# Mutating a minibinder against a putative transcriptional regulator

The target is a putative transcriptional regulator from Paenibacillaceae.

Target sequence: MIKSNLPVLMAERLLKVKHLSEETGISRTTLFSLYYGKGKGVQFDTLDKLCQYFGCTIGELLEYREDVS

Starting binder, the first reference: SEKAVVAKARRQGKTVFGPHVKFAKKKDLTFAKQVAKIKGKMKGAKSVKQAMRVLDSFVDIAEDHMGIMDEFVAKHPELFDLMDLVLQNQ

The predicted pose of the binder on its target:
Amino acid sequence: MIKSNLPVLMAERLLKVKHLSEETGISRTTLFSLYYGKGKGVQFDTLDKLCQYFGCTIGELLEYREDVS
Amino acid sequence: SEKAVVAKARRQGKTVFGPHVKFAKKKDLTFAKQVAKIKGKMKGAKSVKQAMRVLDSFVDIAEDHMGIMDEFVAKHPELFDLMDLVLQNQ
């Protein structure tokens, strides 16, 4: 299953969803969906904005972990 | 903007700072009530607009109580059904 590292990246910078939304232009709903990693999809534009904002790769933002359950 | 915030406060007959001070002490006691209100709204949410209102209320609590938010999300997976509803209809 795909796990989001967004909570860690935000915690490291003491960011709240509202501030990240304002800084990136990404909707709060999209950010919450990505924060918990339970949404059905995310636009590539959203991933691009977040990687630019955090200075990270997509692999640092999202992680695939095998889940057989 | 600041002008829009001031104009809204004038129409409501309020100062920008006056009514907010009294509610700071009630966060500890009102958190359970805010959660119960959100739970009630989730049960009744049928439209994108209603789902957005639930999510806005949720976001306001989450910004001040991040650790408690994880526990709430684990207990209420129906929240993600509302998120999906909003995202599918944008």
């Amino acid at each position: 299953m795909i796990k989001s590292n967004l909570p860690v990246l935000m915690a490291e910078r003491l960011l709240k969803v509202k501030h990240l939304s304002e800084e990136t232009g990404i909707s709060r709903t999209t950010l919450f969906s990505l924060y918990y990693g339970k949404g059905k999809g995310v636009q590539f534009d959203t991933l691009d904005k977040l990687c630019q904002y955090f200075g990270c790769t997509i692999g640092e933002l999202l992680e695939y972990r095998e889940d057989v359950s | 903007s600041e002008k829009a915030v001031v104009a809204k406060a004038r129409r409501q007959g309020k100062t920008v700072f006056g009514p907010h001070v009294k509610f700071a002490k009630k966060k500890d006691l009102t958190f359970a009530k805010q959660v119960a209100k959100i739970k009630g709204k989730m049960k009744g949410a049928k439209s994108v607009k209603q789902a957005m209102r639930v999510l806005d209320s949720f976001v306001d609590i989450a910004e001040d109580h991040m650790g408690i938010m994880d526990e709430f999300v684990a207990k209420h997976p129906e929240l993600f059904d509302l998120m999906d509803l909003v995202l599918q209809n944008q």

Every structure and outcome here comes from computation rather than measurement.

## Variant 1

The binder's glutamate 78, which has no stable target contact, changes to aspartate in helix 5. For binding, the mutation is predicted to be harmful, and it is discarded. The variant cannot be placed reliably on the target, so contacts offer no explanation.

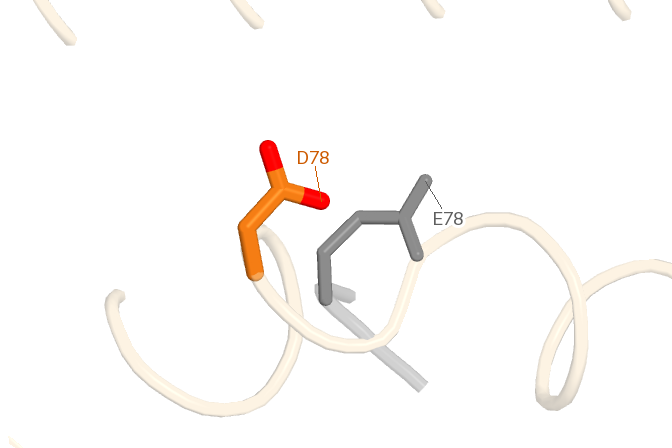
Glutamate 78 to aspartate, old side chain gray and new orange; target residues, blue in close-ups, are too distant to appear. The close-ups each come from a single predicted structure, whose polar contacts are dashed; a bond that most other predictions lack is treated as absent in the text.

## Variant 2

In helix 3, binder methionine 52, also without a lasting contact, becomes lysine. With this change, the reference is expected to be roughly matched as a binder. Lys52 finds no partner either, which may explain the tolerance. Methionine stays.

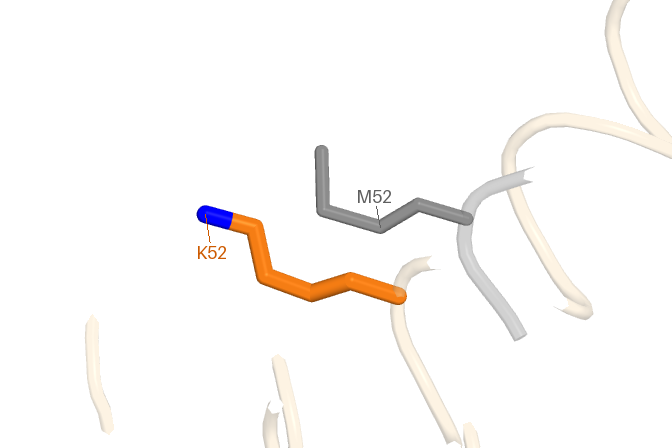
Methionine 52 to lysine, with no target residue near enough to draw.

## Variant 3

Binder lysine 43, in helix 2 and outside the interface, becomes glycine. This weakens predicted binding and is dropped. No dependable binding pose emerges; the flexibility of glycine may destabilize the helix.

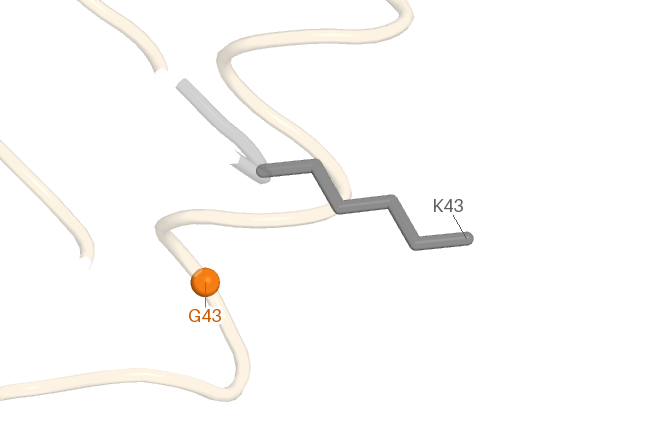
Lysine 43 to glycine, overlaid on the reference's pose, with no target residue nearby.

## Variant 4

The binder takes histidine 20 to leucine in helix 1 and aspartate 70 to leucine in helix 4. His20 has no regular partner, while Asp70 grazes target Tyr36. The pair is expected to improve binding greatly, making this the new reference.

Leu70 rests against the Tyr36 ring, and Leu20 stays off the target. Binder Asp56 now meets target Arg28 and hydrogen-bonds to Thr29, although some packing against target Lys18, Phe32 and Ser33 disappears. The binder may sit better overall, but neither mutation can be credited alone.

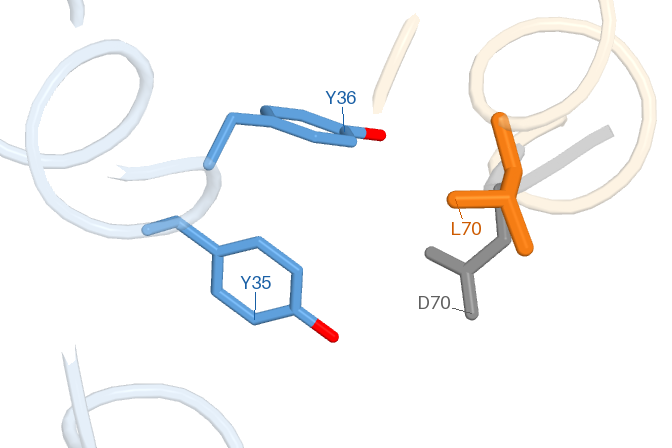
Aspartate 70 to leucine, with target Tyr35 and Tyr36.

## Variant 5

Proline 19 to lysine, in helix 1, accompanies glutamate 78 to aspartate. Neither original binder residue engages the target. For this variant, predicted association is favored over the reference, and both mutations carry forward.

The new residues make no steady contacts either. Removing proline might regularize the helix, and Asp78 alone was unfavorable earlier, but Lys19 is not tested separately.

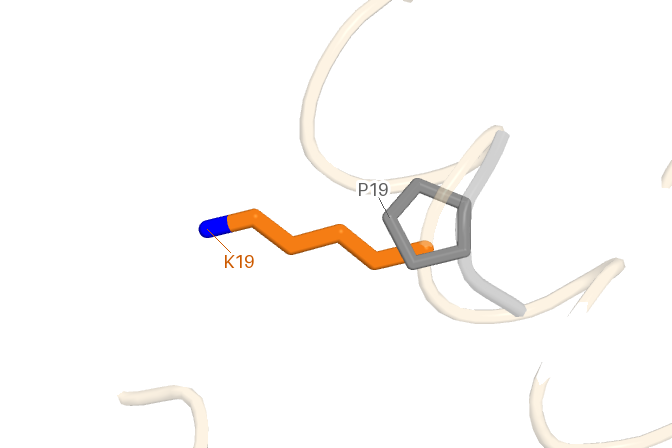
Proline 19 to lysine, with no target residue in range.

## Variant 6

Leucine 55 to tyrosine and methionine 66 to valine alter binder helices 3 and 4, where the old residues touch target Thr29 and Tyr35, respectively. For binding, the pair is predicted to be very harmful and is rejected.

Val66 still reaches Tyr35, but Tyr55 only skims Thr29, and binder Asp56 loses its hydrogen bonds to that threonine. The bulky ring may displace its neighbor, though valine could contribute.

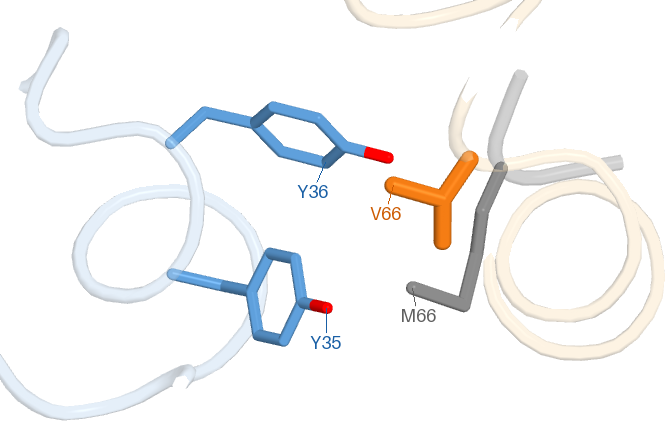
Methionine 66 to valine, with target Tyr35 and Tyr36.

## Variant 7

Binder methionine 69, in helix 4, lightly brushes target Phe32 and Tyr36. If it changes to tyrosine, the reference is predicted to remain the better binder.

Tyr69 presses against both rings, but binder Ala62, Met66 and Val73 lose their packing on the target's aromatic patch of Phe32, Tyr35 and Tyr36. A large, rigid side chain may prop the surfaces apart.

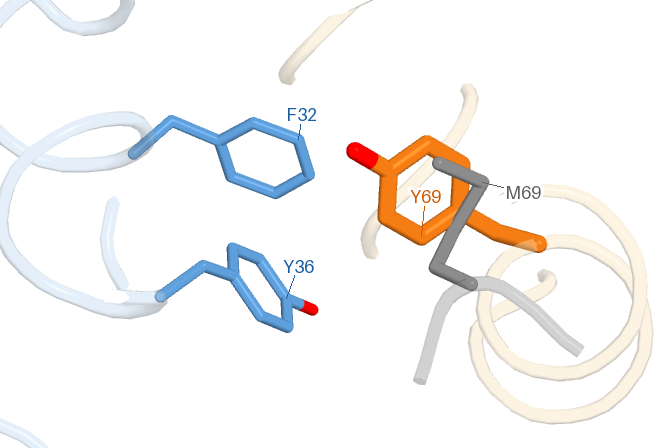
Methionine 69 to tyrosine, with target Phe32 and Tyr36.

## Variant 8

The binder receives valine 59 to threonine in helix 3 and valine 73 to methionine in helix 4. Val59 lies against target Arg28 and Phe32, and Val73 against Tyr36. The combination weakens modelled binding and is set aside.

Thr59 keeps Phe32 but loses Arg28. Met73 spans Phe32 and Tyr36, while binder Phe80 leaves target Ser33. Either a hydroxyl in a nonpolar contact or crowding by methionine could be responsible.

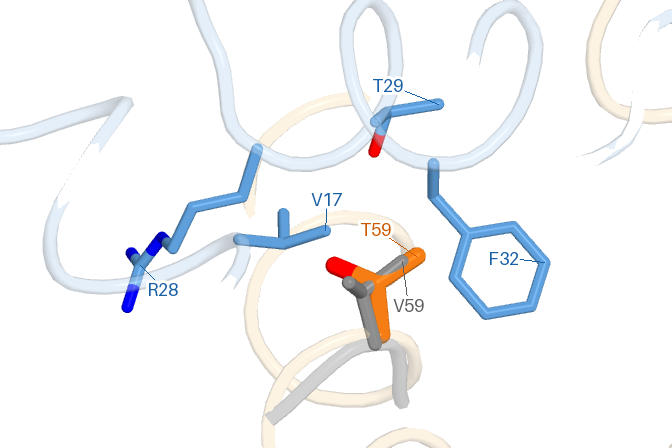
Valine 59 to threonine, with target Val17, Arg28, Thr29 and Phe32.

## Variant 9

Binder phenylalanine 80, in helix 5, nestles among target Phe32, Ser33, Tyr36 and Lys38. Changing it to glutamine is expected to weaken binding, so the reference stands.

Gln80 hydrogen-bonds to Ser33 and touches target Lys38 and Gly39, but abandons both rings. Binder Asp84 also loses its hydrogen bond to the target's Lys40 backbone. The new polar bond apparently cannot replace broad aromatic packing.

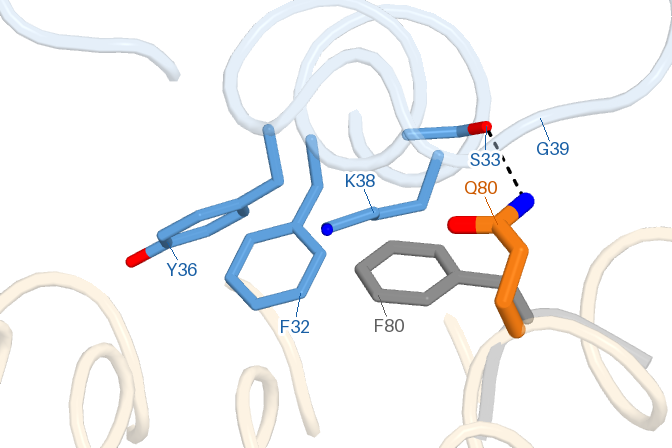
Phenylalanine 80 to glutamine, with target Phe32, Ser33, Tyr36, Lys38 and Gly39.

## Variant 10

Aspartate 56 to arginine joins leucine 87 to proline. Binder Asp56 touches target Arg28 and hydrogen-bonds to Thr29, while binder Leu87 covers target Thr29 and Thr30. Predicted association is strongly disfavored relative to the reference, which is retained.

Arg56 loses those hydrogen bonds and puts positive charge beside Arg28. Pro87 loses contact and may distort helix 5. Both changes are plausible liabilities.

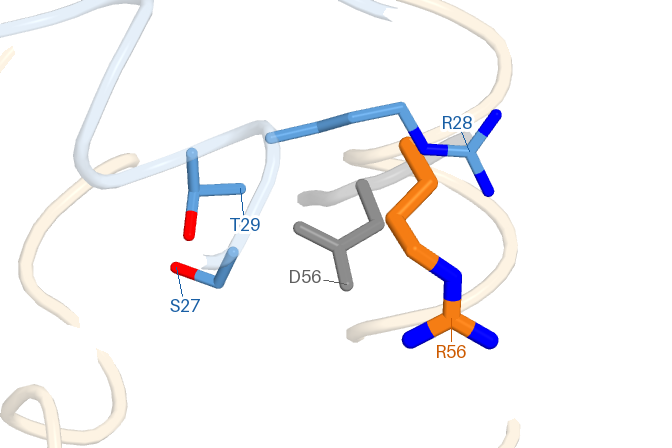
Aspartate 56 to arginine, with target Ser27, Arg28 and Thr29.

## Variant 11

Phenylalanine 80 to leucine and leucine 87 to glycine change the binder's helix 5 where it meets the target's aromatic patch and threonines, respectively. For binding, the computed effect is harmful, and neither is kept.

Leu80 holds target Phe32 and Lys38 but not Ser33 or Tyr36. Gly87 hardly reaches target Thr29, whose hydrogen bonds with binder Asp56 vanish. The smaller residues probably cover too little surface.

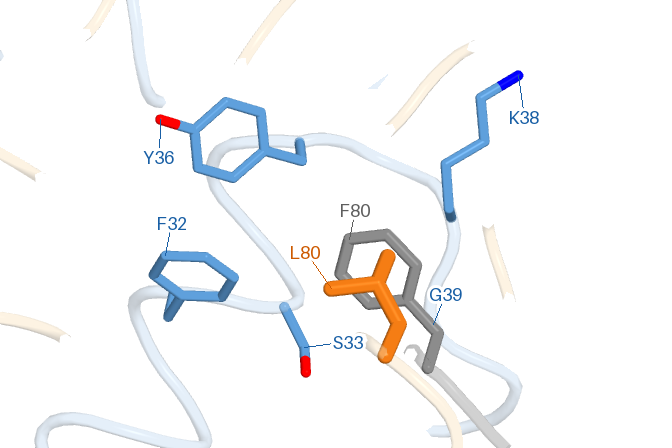
Phenylalanine 80 to leucine, with target Phe32, Ser33, Tyr36, Lys38 and Gly39.

## Variant 12

Binder leucine 70, which only grazes target Tyr36 in the current reference, returns to aspartate. With this mutation, the reference is predicted to be far outperformed, and the variant replaces it.

Asp70 now hydrogen-bonds to Tyr36, and binder Met66 gains contact with target Phe32. The tyrosine's hydroxyl likely rewards a polar partner. This hints that variant 4 advanced despite Leu70, although the background has since changed.

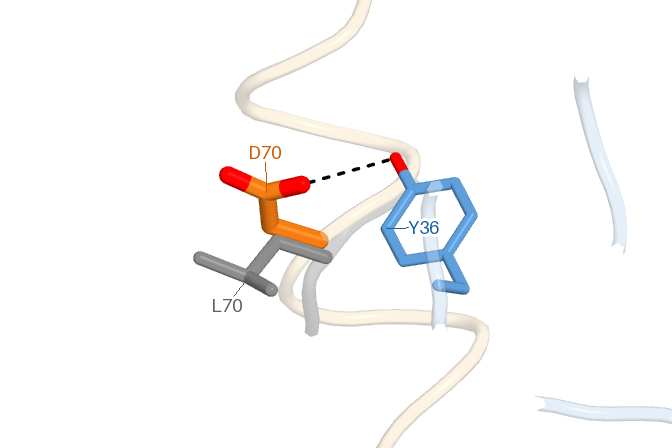
Leucine 70 to aspartate, with target Tyr36.

## Variant 13

Aspartate 56 to glutamine comes with methionine 66 to phenylalanine. Binder Asp56 hydrogen-bonds to the backbone and side chain of target Thr29, while Met66 spans the target's aromatic patch. The pair sharply weakens predicted binding and is dropped.

Phe66 keeps the same partners. Gln56 bonds to target Arg28 instead of Thr29, which binder Leu55 also releases. Glutamine may be too long for aspartate's geometry, though its effect is not isolated.

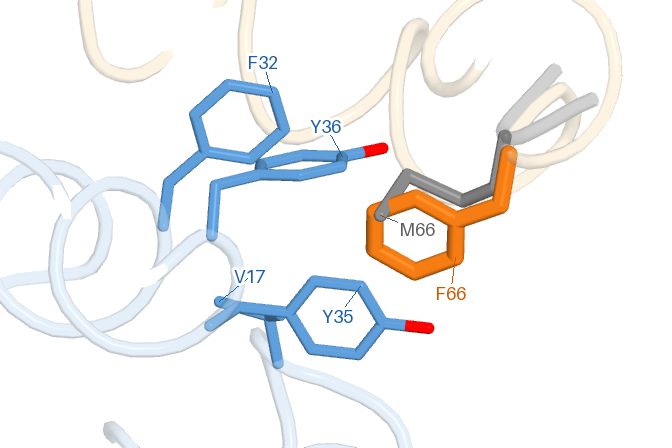
Methionine 66 to phenylalanine, with target Val17, Phe32, Tyr35 and Tyr36.

## Variant 14

Aspartate 56 to glutamine now accompanies alanine 62 to phenylalanine in binder helix 3. Asp56 engages target Arg28 and Thr29, and Ala62 sits against Phe32. The mutations are expected to weaken binding greatly, leaving the reference unchanged.

Gln56 makes only glancing contacts. Phe62 reaches target Phe32 and Tyr36, apparently displacing binder Met66, and the salt bridge from binder Asp64 to target Lys16 breaks. Lost hydrogen bonds and crowding may both matter.

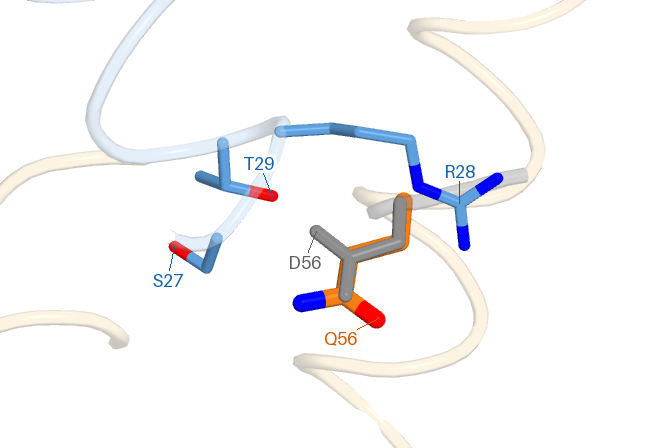
Aspartate 56 to glutamine, with target Ser27, Arg28 and Thr29.

## Variant 15

Binder methionine 66, lying across target Phe32, Tyr35 and Tyr36, changes to asparagine. Predicted association is about on par with the reference, which stays.

Asn66 merely brushes Tyr36, while binder Leu79 and Leu87 pick up target Phe32 and Thr30, respectively, perhaps compensating. A well-connected residue is not necessarily essential.

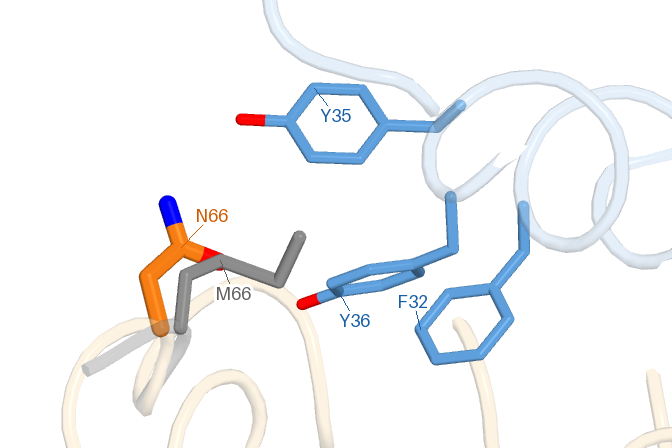
Methionine 66 to asparagine, with target Phe32, Tyr35 and Tyr36.

## Variant 16

Glutamate 63 to leucine, in helix 3, joins methionine 66 to isoleucine. Binder Glu63 touches target Lys16 and hydrogen-bonds to the backbone of Val17 and Lys18; binder Met66 covers the aromatic patch. For binding, the pair is predicted to be very harmful and is discarded.

Leu63 touches target Val17 and Phe32, Ile66 retains only Tyr35, and the salt bridge to Lys16 disappears. Binder Asp56 gains one with target Arg28. Since position 66 tolerated asparagine, losing glutamate's backbone bonds is the likelier cause, though isoleucine may contribute.

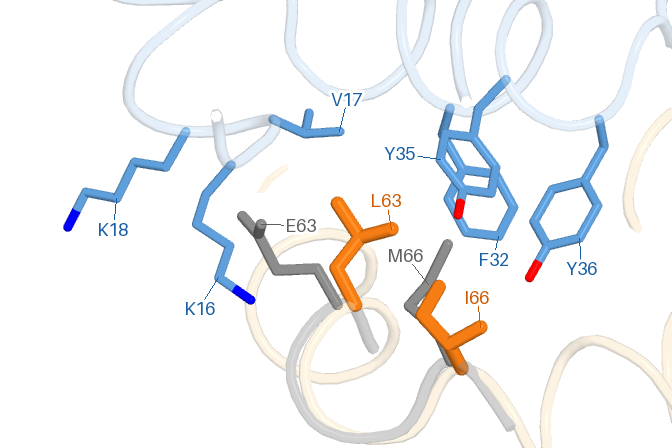
Glutamate 63 to leucine and methionine 66 to isoleucine, with target Lys16, Val17, Lys18, Phe32, Tyr35 and Tyr36.

## Variant 17

Binder alanine 62 sits against target Phe32. If it changes to methionine, the reference is expected to remain the better binder.

Met62 still touches Phe32, but binder Met66 loses that ring and Asp64 loses its salt bridge to target Lys16. As with phenylalanine here, extra bulk seems to disturb neighboring contacts.

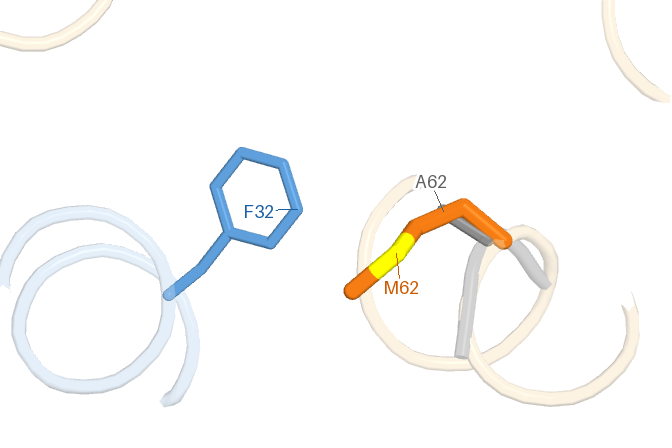
Alanine 62 to methionine, with target Phe32.

## Variant 18

The binder takes methionine 69 to glutamate and, in helix 5, methionine 83 to alanine. Met69 skims target Phe32 and Tyr36, while Met83 rests on Thr29 and Phe32. The pair weakens computed binding and is not adopted.

Glu69 meets both rings and hydrogen-bonds to Tyr36, but Ala83 scarcely reaches the target, and binder Ala62 and Met66 lose Phe32. The lost nonpolar packing probably outweighs the new bond.

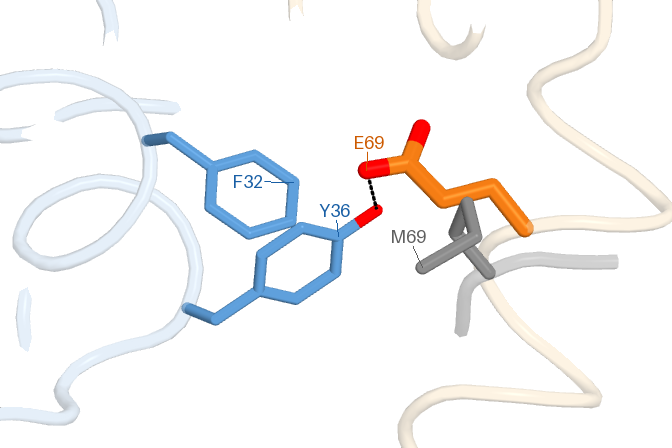
Methionine 69 to glutamate, with target Phe32 and Tyr36.

## The final design

The best design is variant 12: SEKAVVAKARRQGKTVFGKLVKFAKKKDLTFAKQVAKIKGKMKGAKSVKQAMRVLDSFVDIAEDHMGIMDEFVAKHPDLFDLMDLVLQNQ

It is predicted to bind far better than the start, with a confidently modelled interface. It carries proline 19 to lysine, histidine 20 to leucine and glutamate 78 to aspartate. None steadily contacts the target, so they presumably act through the binder's fold or positioning.

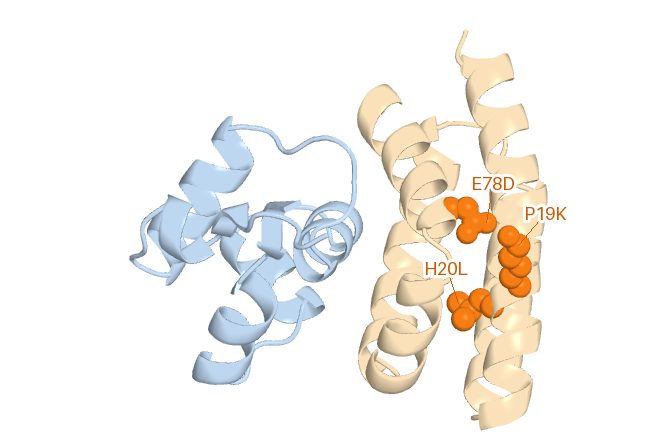
The final complex, target pale blue and binder pale orange, with side chains that differ from the start as orange spheres.

## What this target wants from a binder

The predictions favor acidic residues along binder helix 3. Asp56 hydrogen-bonds to target Thr29, Glu63 to the target backbone at Val17 and Lys18, and Asp60 and Asp64 form salt bridges with target Arg28 and Lys16. Elsewhere, binder Asp70 bonds to target Tyr36, and Asp84 to the target's Lys40 backbone.

Around the target's aromatic patch and Thr29, they favor nonpolar binder residues of fitting size: an aromatic ring at 80, a small alanine at 62, valines at 59 and 73, and longer chains at 83 and 87, although the evidence for those last four positions comes from paired mutations. Position 66 accepts methionine or asparagine.

The predictions argue against extra bulk at binder position 62, tyrosine at 69, glycine or proline substitutions within helices, positive charge beside target Arg28, and changes that cost Asp56 or Glu63 their hydrogen bonds to the target.